# Mutations at the interface between a minibinder and a Chryseobacterium DUF7674 protein

The target is a DUF7674 domain-containing protein from Chryseobacterium, and the sequence used may represent one domain of it.

Target sequence: MNYVQAVQEIAKAAPEIHSELRKCSTQNAYELIRIFMVQIRKVAGENEPNLLLSYLKKMNKIYKNGDTTIRNALEHTFIYSLDNVATFCNEECKKVIFNTISLDLRQIYSRQIYTSGM

The site is a largely helical surface running from target Ile79 to Thr115. It mixes aromatic and aliphatic side chains, including Tyr80, Phe88, Phe98, Tyr109 and Ile113, with charged ones such as Asp83, Glu91 and Lys94. The binder is a 91-residue miniprotein that meets this surface with helices 1 and 4.

Starting binder sequence: SKERRRFRRNVRRLRRYTRRAVFSAFFGQDKKAKKALKKAIKILEKLSDKVDPKLLEELKKAAKENKKEAREKAIKIAFLLVQKLEELAAQ

Co-folded model of the target and the binder:
Amino acid sequence: MNYVQAVQEIAKAAPEIHSELRKCSTQNAYELIRIFMVQIRKVAGENEPNLLLSYLKKMNKIYKNGDTTIRNALEHTFIYSLDNVATFCNEECKKVIFNTISLDLRQIYSRQIYTSGM
Amino acid sequence: SKERRRFRRNVRRLRRYTRRAVFSAFFGQDKKAKKALKKAIKILEKLSDKVDPKLLEELKKAAKENKKEAREKAIKIAFLLVQKLEELAAQ
Repeated sequence: MNYVQAVQEIAKAAPEIHSELRKCSTQNAYELIRIFMVQIRKVAGENEPNLLLSYLKKMNKIYKNGDTTIRNALEHTFIYSLDNVATFCNEECKKVIFNTISLDLRQIYSRQIYTSGM
Repeated sequence: SKERRRFRRNVRRLRRYTRRAVFSAFFGQDKKAKKALKKAIKILEKLSDKVDPKLLEELKKAAKENKKEAREKAIKIAFLLVQKLEELAAQ
């Protein structure tokens, strides 16, 4: 999955951010994942667990099938901020966050919080 | 400078312990969550000249209580302080 395919996947899951996705004209994977992360943070803060679940399943798919650039962007923006999103949402959305992310993403998360000085 | 590098390292460590507290608290690992918050508070005390003293006091008070709601309050305050300190570290 390259940048263009990742944009298409995000647009399918979150059609309401289509205009923001078009503004990401630099083919910058970090900017792309940040745009989706803003929407995920919004939906979590609005206590929309069903939308949140669908967005997180999309992130799982993008990571699983993504190229190195896409995977790095997910690790350094999405996973790095995931617990911050969980901290400021209700218990149901918090459960959706931690129970929905794939084993691959949970392993990255664990590495980030338990590996010193990396 | 050494001072700026030490500050940024402490902010990264603070974020890491705060993230451990979130994970541990969510998965019911109360002893680990309390330990992570204690370590986060120790770093915040080293950075006290850059931290709102009323928020740090609220955090310390909440972290001493052995209730889920108090721990969640402490974690929220800790993340607010992390966010502010990360902004300062980026300057």

All structures and effects on binding are computed predictions, not measurements. Each mutant is made from, and compared with, the working design, meaning the highest-ranked sequence up to that point. Mutations always refer to the binder.

## Helix 1 along the target surface

Mutation p.Arg19Met is annotated as strongly affinity-reducing in the prediction. Binder Arg19 forms a salt bridge with target Asp83, hydrogen-bonds to Gln112 and the Ile79 backbone, and lies against Tyr80, Tyr109 and Ile113. Methionine offers a long, flexible chain but neither the charge nor the hydrogen-bond donors. That loss probably explains why the mutant cannot be placed reliably on the target.

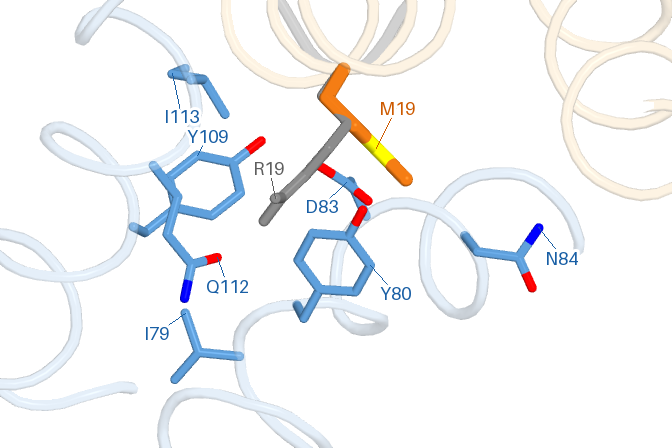
Mutant p.Arg19Met laid onto the earlier pose near target Tyr80, Asp83 and Gln112, with the old side chain gray, the new one orange and target residues blue. Dashes in these pictures mark polar contacts in a single prediction; some don't hold up in repeat predictions, and the text doesn't count them.

The predicted outcome of p.Arg15Thr+p.Arg16Ser is a large loss of binding. Binder Arg15 rests against target Tyr80 and hydrogen-bonds to its backbone, while Arg16 touches Ile113. The mutant has no dependable binding pose. Both replacements are shorter and less favorable to a helix than arginine, so lost reach or a weakened helix could be responsible, and neither mutation can be singled out.

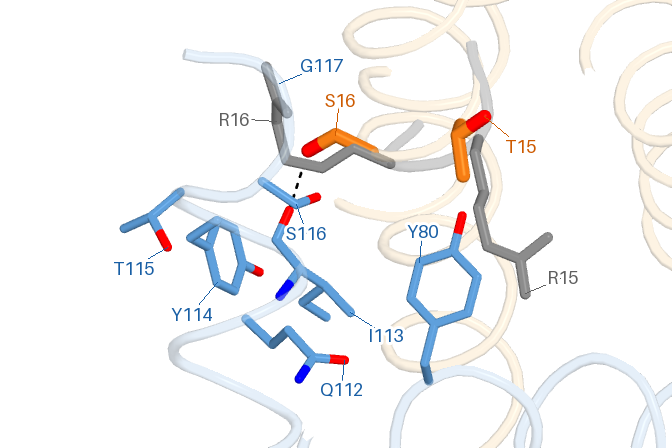
Mutations p.Arg15Thr+p.Arg16Ser with target Tyr80 and the stretch from Gln112 to Gly117.

The modelled effect of p.Arg16Pro on binding is highly detrimental. The contact of binder Arg16 with target Ile113 gives way to a complex with no well-defined arrangement. Proline lacks the backbone amide hydrogen that a helix uses, so it probably distorts helix 1 just ahead of Arg19 and Arg20.

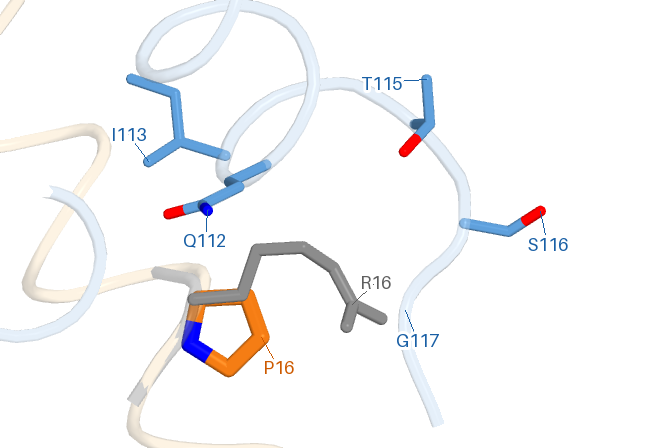
Mutation p.Arg16Pro beside target Gln112, Ile113 and Thr115.

The computed annotation for p.Arg20Tyr+p.Phe26Lys is strongly affinity-reducing. Binder Arg20 hydrogen-bonds to the backbone of target Ile113 and contacts Ile113 and Tyr114. Binder Phe26 lies against target Lys94, Lys95 and Phe98, where a lysine would remove the aromatic ring and bring like charges together. Either mutation could account for the mutant's uncertain placement, and the working design remains the starting sequence.

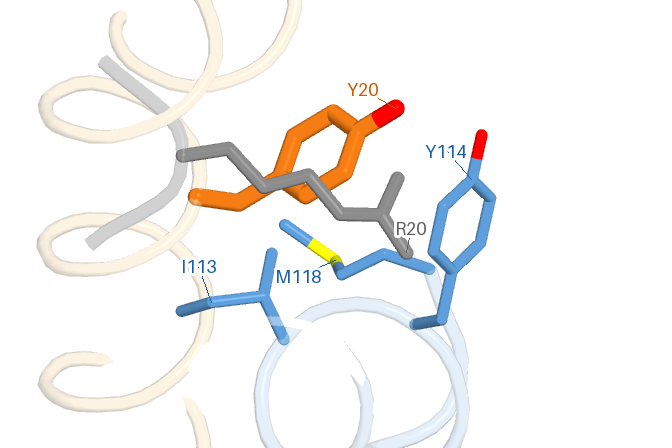
Mutation p.Arg20Tyr near target Ile113, Tyr114 and Met118.

## The surface from Asp83 to Phe98

For p.Val22Leu, the expected outcome is a loss of binding. Leucine touches target Asp83 and Phe98, as valine does, but on helix 4 binder Phe79 loses contact with target Asn84. The space may be too tight for a longer side chain, which would nudge the neighboring helix out of register.

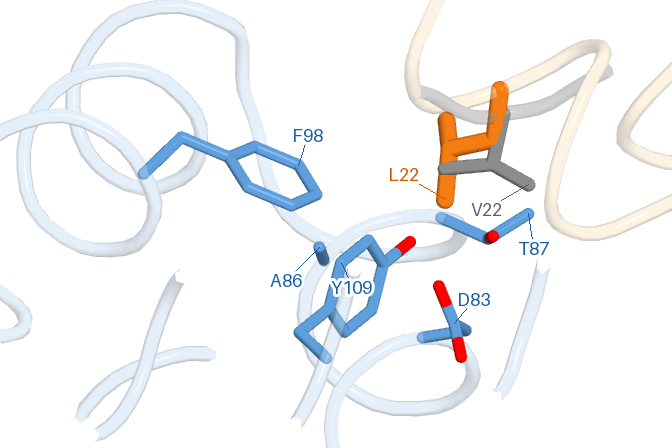
Mutation p.Val22Leu among target Asp83, Ala86, Thr87 and Phe98.

The predicted effect of p.Glu72Gln on binding is neutral. Binder Glu72, on helix 4, sits close to the like charge of target Glu91. Glutamine removes that pairing and hydrogen-bonds to target Lys94, but the salt bridge between binder Lys68 and target Glu91 disappears. These changes may offset one another, and the mutation is not retained.

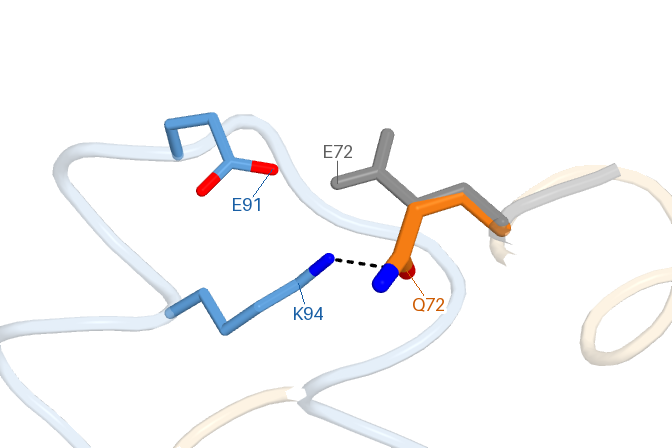
Mutation p.Glu72Gln with target Glu91 and Lys94.

Mutation p.Val22Arg is predicted to be affinity-reducing. Arginine keeps valine's contact with target Phe98 and adds a salt bridge to Asp83 and hydrogen bonds to Thr87 and the Asp83 backbone. However, it brings positive charge near target Lys94, and the bridge from binder Lys68 to target Glu91 is lost. Together with the leucine result, this suggests that a compact side chain matters more here than additional polar bonds.

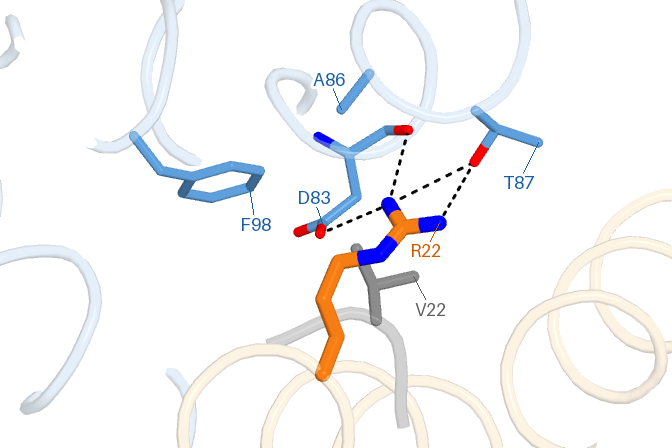
Mutation p.Val22Arg among target Asp83, Ala86, Thr87 and Phe98.

## The margins and the Tyr109–Tyr114 patch

The computed outcome of p.Arg9Leu is no real change in binding. Position 9 lies early in binder helix 1, and neither arginine nor leucine makes a persistent contact with the target. That is consistent with a position outside the interface, and arginine stays.

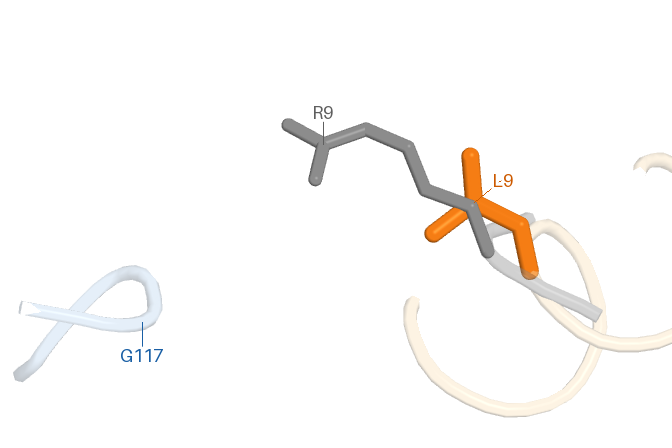
Mutation p.Arg9Leu shown with target Gly117.

The effect of p.Phe23Leu on binding is predicted to be detrimental. Binder Phe23 lies against target Tyr109 and Ile113. Leucine keeps these partners and also reaches Tyr114, while binder Phe27 loses contact with target Phe98. A broad, flat ring probably fills this patch better than a smaller, branched side chain does.

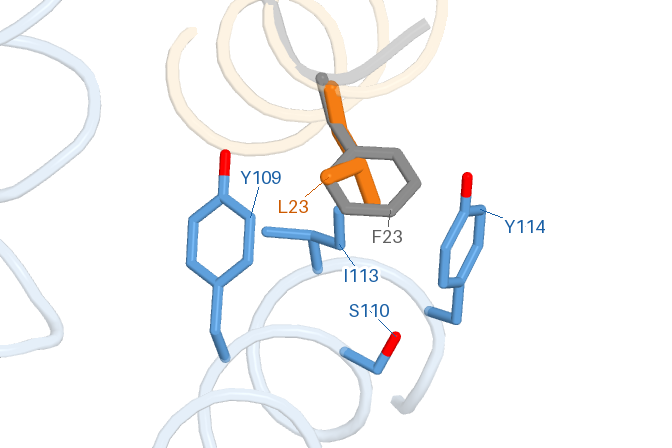
Mutation p.Phe23Leu near target Tyr109, Ser110, Ile113 and Tyr114.

The modelled annotation for p.Leu80Ile is affinity-neutral. Both side chains meet target Phe88 from binder helix 4. They have the same size and similar hydrophobicity, and the contact appears indifferent to where the chain branches. The working design keeps leucine.

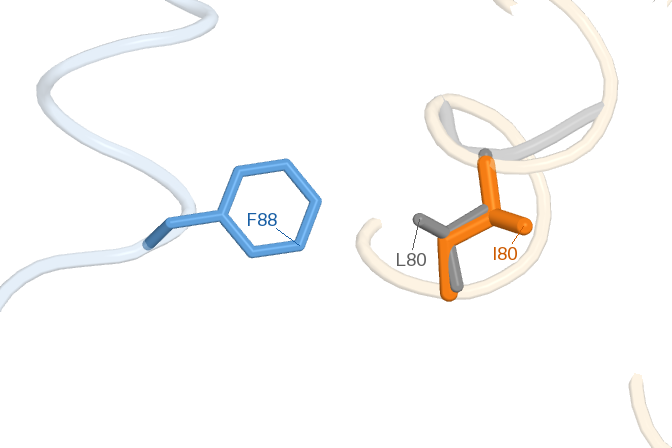
Mutation p.Leu80Ile against target Phe88.

## Helix 1 between Asp83 and Arg106

The expected outcome of p.Arg19Asp is a severe loss of binding. The mutation replaces the binder's salt-bridge partner for target Asp83 with a short side chain of the same charge as Asp83, and no credible pose emerges. Repulsion probably compounds the loss of arginine's hydrogen bonds to target Ile79 and Gln112.

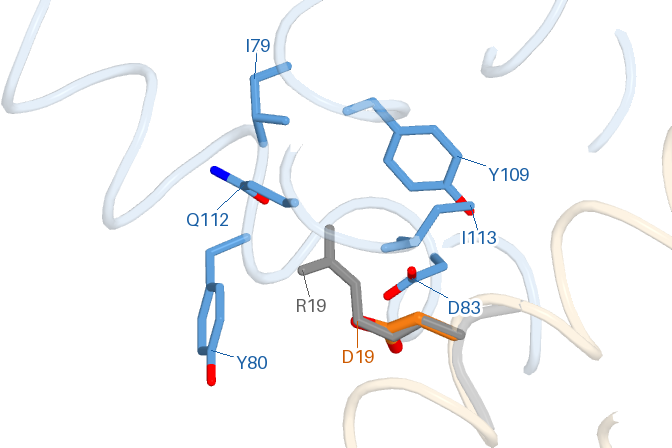
Mutant p.Arg19Asp laid onto the earlier pose near target Ile79, Asp83 and Gln112.

The computed effect of p.Arg19Leu is also highly detrimental to binding, and the complex is again poorly defined. Leucine suits a helix and could in principle touch target Tyr80, Tyr109 or Ile113, but it cannot pair with Asp83 or donate side-chain hydrogen bonds. As with methionine, hydrophobic contact seems insufficient to replace arginine's polar network.

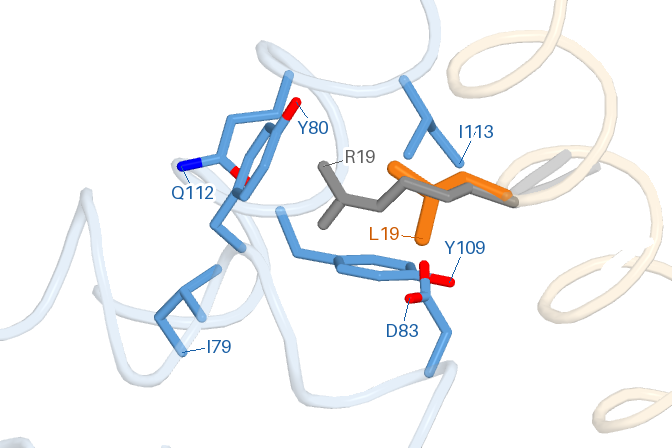
Mutant p.Arg19Leu laid onto the earlier pose among target Tyr80, Asp83, Tyr109 and Ile113.

Mutation p.Arg16Met is annotated as affinity-neutral in the prediction. Methionine preserves arginine's contact with target Ile113 and also touches Ser116. Positive charge therefore appears dispensable at binder position 16. Set against the mutants carrying proline or serine, the result suggests that a long, helix-favoring side chain is enough, although serine is never tested alone. Arginine is retained.

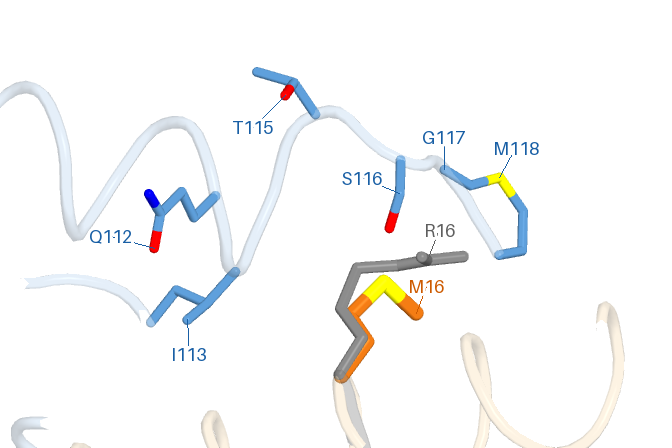
Mutation p.Arg16Met beside target Ile113, Thr115 and Ser116.

The predicted outcome of p.Phe27Tyr is a gain in binding. Binder Phe27 lies against target Phe98 and Arg106, whereas tyrosine hydrogen-bonds to Arg106 and no longer makes a steady contact with Phe98 in this structure. Adding a hydroxyl while keeping the ring plausibly suits a spot bordered by both aromatic and charged residues. This mutant becomes the working design.

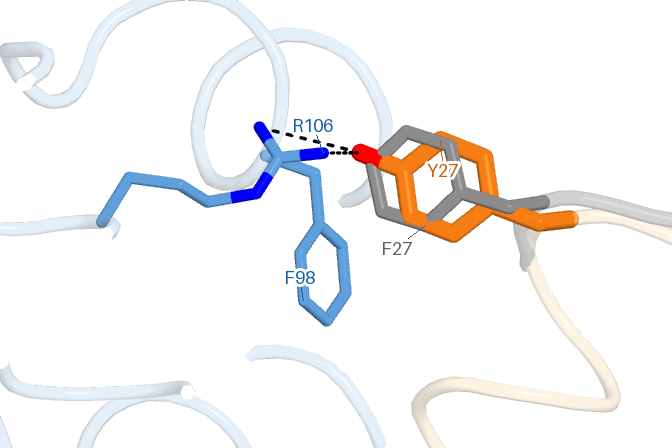
Mutation p.Phe27Tyr with target Phe98 and Arg106.

In the new background, the modelled effect of p.Phe23Gln on binding is detrimental. Glutamine keeps the contacts that phenylalanine makes with target Tyr109 and Ile113 and adds a hydrogen bond to Tyr114. Both leucine and glutamine thus gain a partner yet rank lower, which points to the aromatic ring as the valuable feature. Binder Phe23 stays.

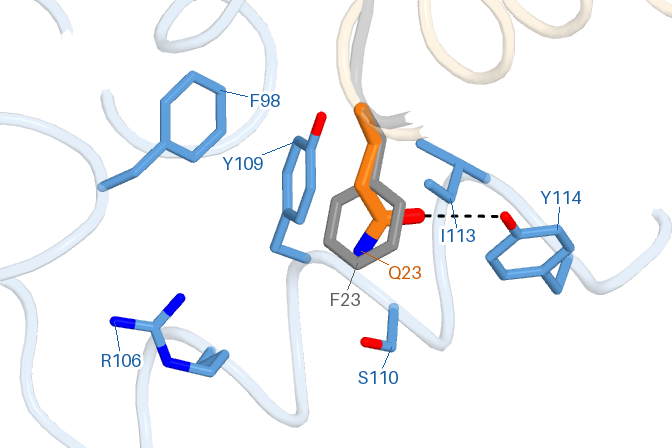
Mutation p.Phe23Gln near target Tyr109, Ile113 and Tyr114.

## Helices 4 and 1 from Tyr80 to Lys94

The computed annotation for p.Glu72Trp is affinity-enhancing. In place of a glutamate near the negative charge of target Glu91, the binder presents an indole ring that lies against target Thr87 and Lys94. Glutamine also removes the charge but brings no predicted benefit, so the added contact surface is the likelier explanation. Trp72 joins Tyr27 in the working design.

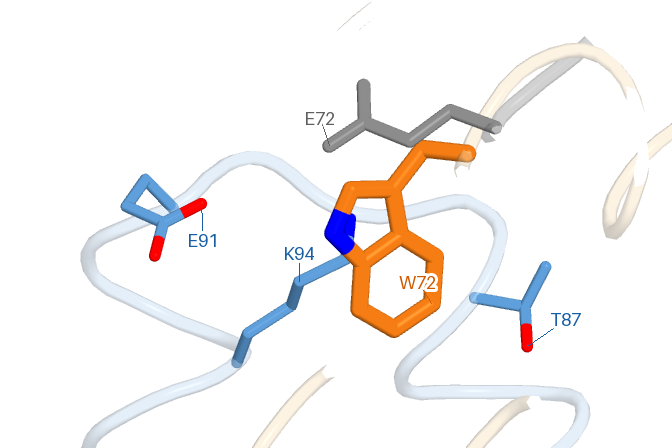
Mutation p.Glu72Trp with target Thr87, Glu91 and Lys94.

For p.Arg19Tyr, the expected outcome is a large loss of binding. In the working design, binder Arg19 bridges to target Asp83 and hydrogen-bonds to Gln112 and the backbones of Ile79 and Tyr80. With tyrosine, the binder has no trustworthy position on the target. A hydroxyl on a rigid, uncharged ring apparently cannot reproduce this network, even beside the earlier improvements, and arginine remains.

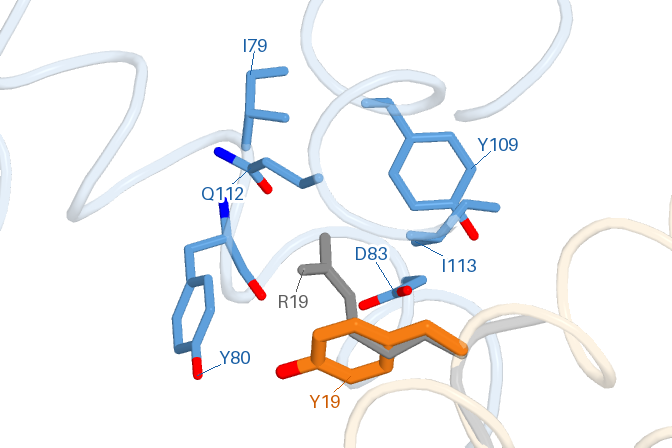
Mutant p.Arg19Tyr laid onto the earlier pose near target Ile79, Tyr80, Asp83 and Gln112.

The predicted effect of p.Arg15Tyr+p.Phe79Met on binding is favorable. Like arginine, binder Tyr15 rests against target Tyr80 and hydrogen-bonds to its backbone. Like phenylalanine, binder Met79 touches target Asp83, Asn84, Thr87 and Phe88. Elsewhere, binder Arg19 loses contact with target Tyr109. The contacts do not explain the gain, and neither mutation is tested alone. Both enter the working design.

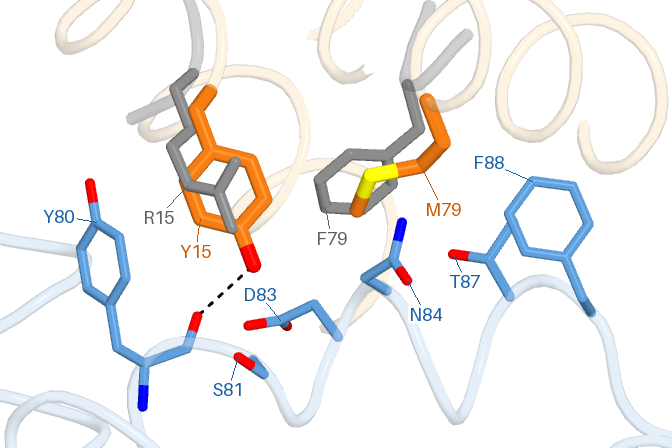
Mutations p.Arg15Tyr+p.Phe79Met with target Tyr80, Asp83, Asn84, Thr87 and Phe88.

## The resulting interface

The best design overall is p.Arg15Tyr+p.Phe27Tyr+p.Glu72Trp+p.Phe79Met. Its predicted binding is far better than that of the starting sequence, and its interface is modelled with confidence.

Final binder sequence: SKERRRFRRNVRRLYRYTRRAVFSAFYGQDKKAKKALKKAIKILEKLSDKVDPKLLEELKKAAKENKKEARWKAIKIAMLLVQKLEELAAQ

In this complex, binder Tyr27 lies against target Phe98 without the hydrogen bond to Arg106, and binder Trp72 contacts target Lys94 but not Thr87. The specific contacts seen when these mutations first appear are therefore tentative explanations of their benefit.

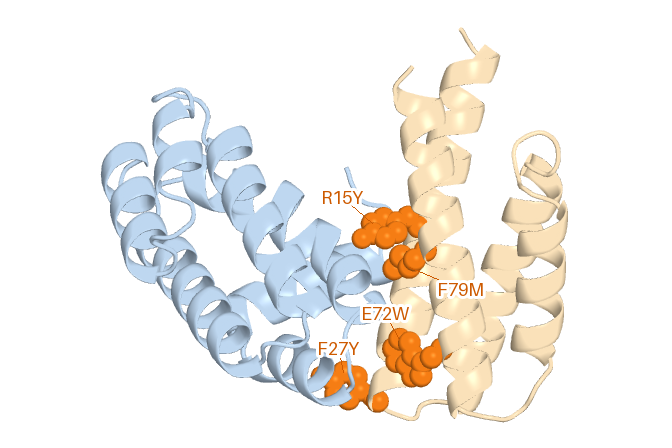
The whole final complex, with the target pale blue, the binder pale orange and side chains that differ from the start as orange spheres.

## What the target favors in a binder

Above all, the predictions favor arginine at binder position 19, paired with target Asp83 and hydrogen-bonded to Gln112 and the Ile79 backbone. They also favor a compact valine at 22, between target Asp83 and Phe98, and phenylalanine at 23, against Tyr109 and Ile113. Binder Arg20, at target Ile113 and Tyr114, and Phe26, at Lys94, Lys95 and Phe98, are prudent to keep, though the evidence covers only their joint replacement.

The predicted gains come from tyrosine at binder position 27, near target Phe98, from tryptophan at 72, against Lys94, and from the combination of tyrosine at 15 and methionine at 79, facing Tyr80 and the Asp83–Phe88 surface respectively. Position 16 accepts arginine or methionine, position 80 accepts leucine or isoleucine, and position 9 tolerates leucine. Binder Lys76 contacts target Thr87 and Phe88 but is untested.

The predictions disfavor uncharged or acidic residues at binder position 19, proline at 16, threonine at 15 together with serine at 16, larger side chains at 22 and loss of the ring at 23. At those last two positions, a new hydrogen bond or salt bridge does not appear to compensate for a poorer fit.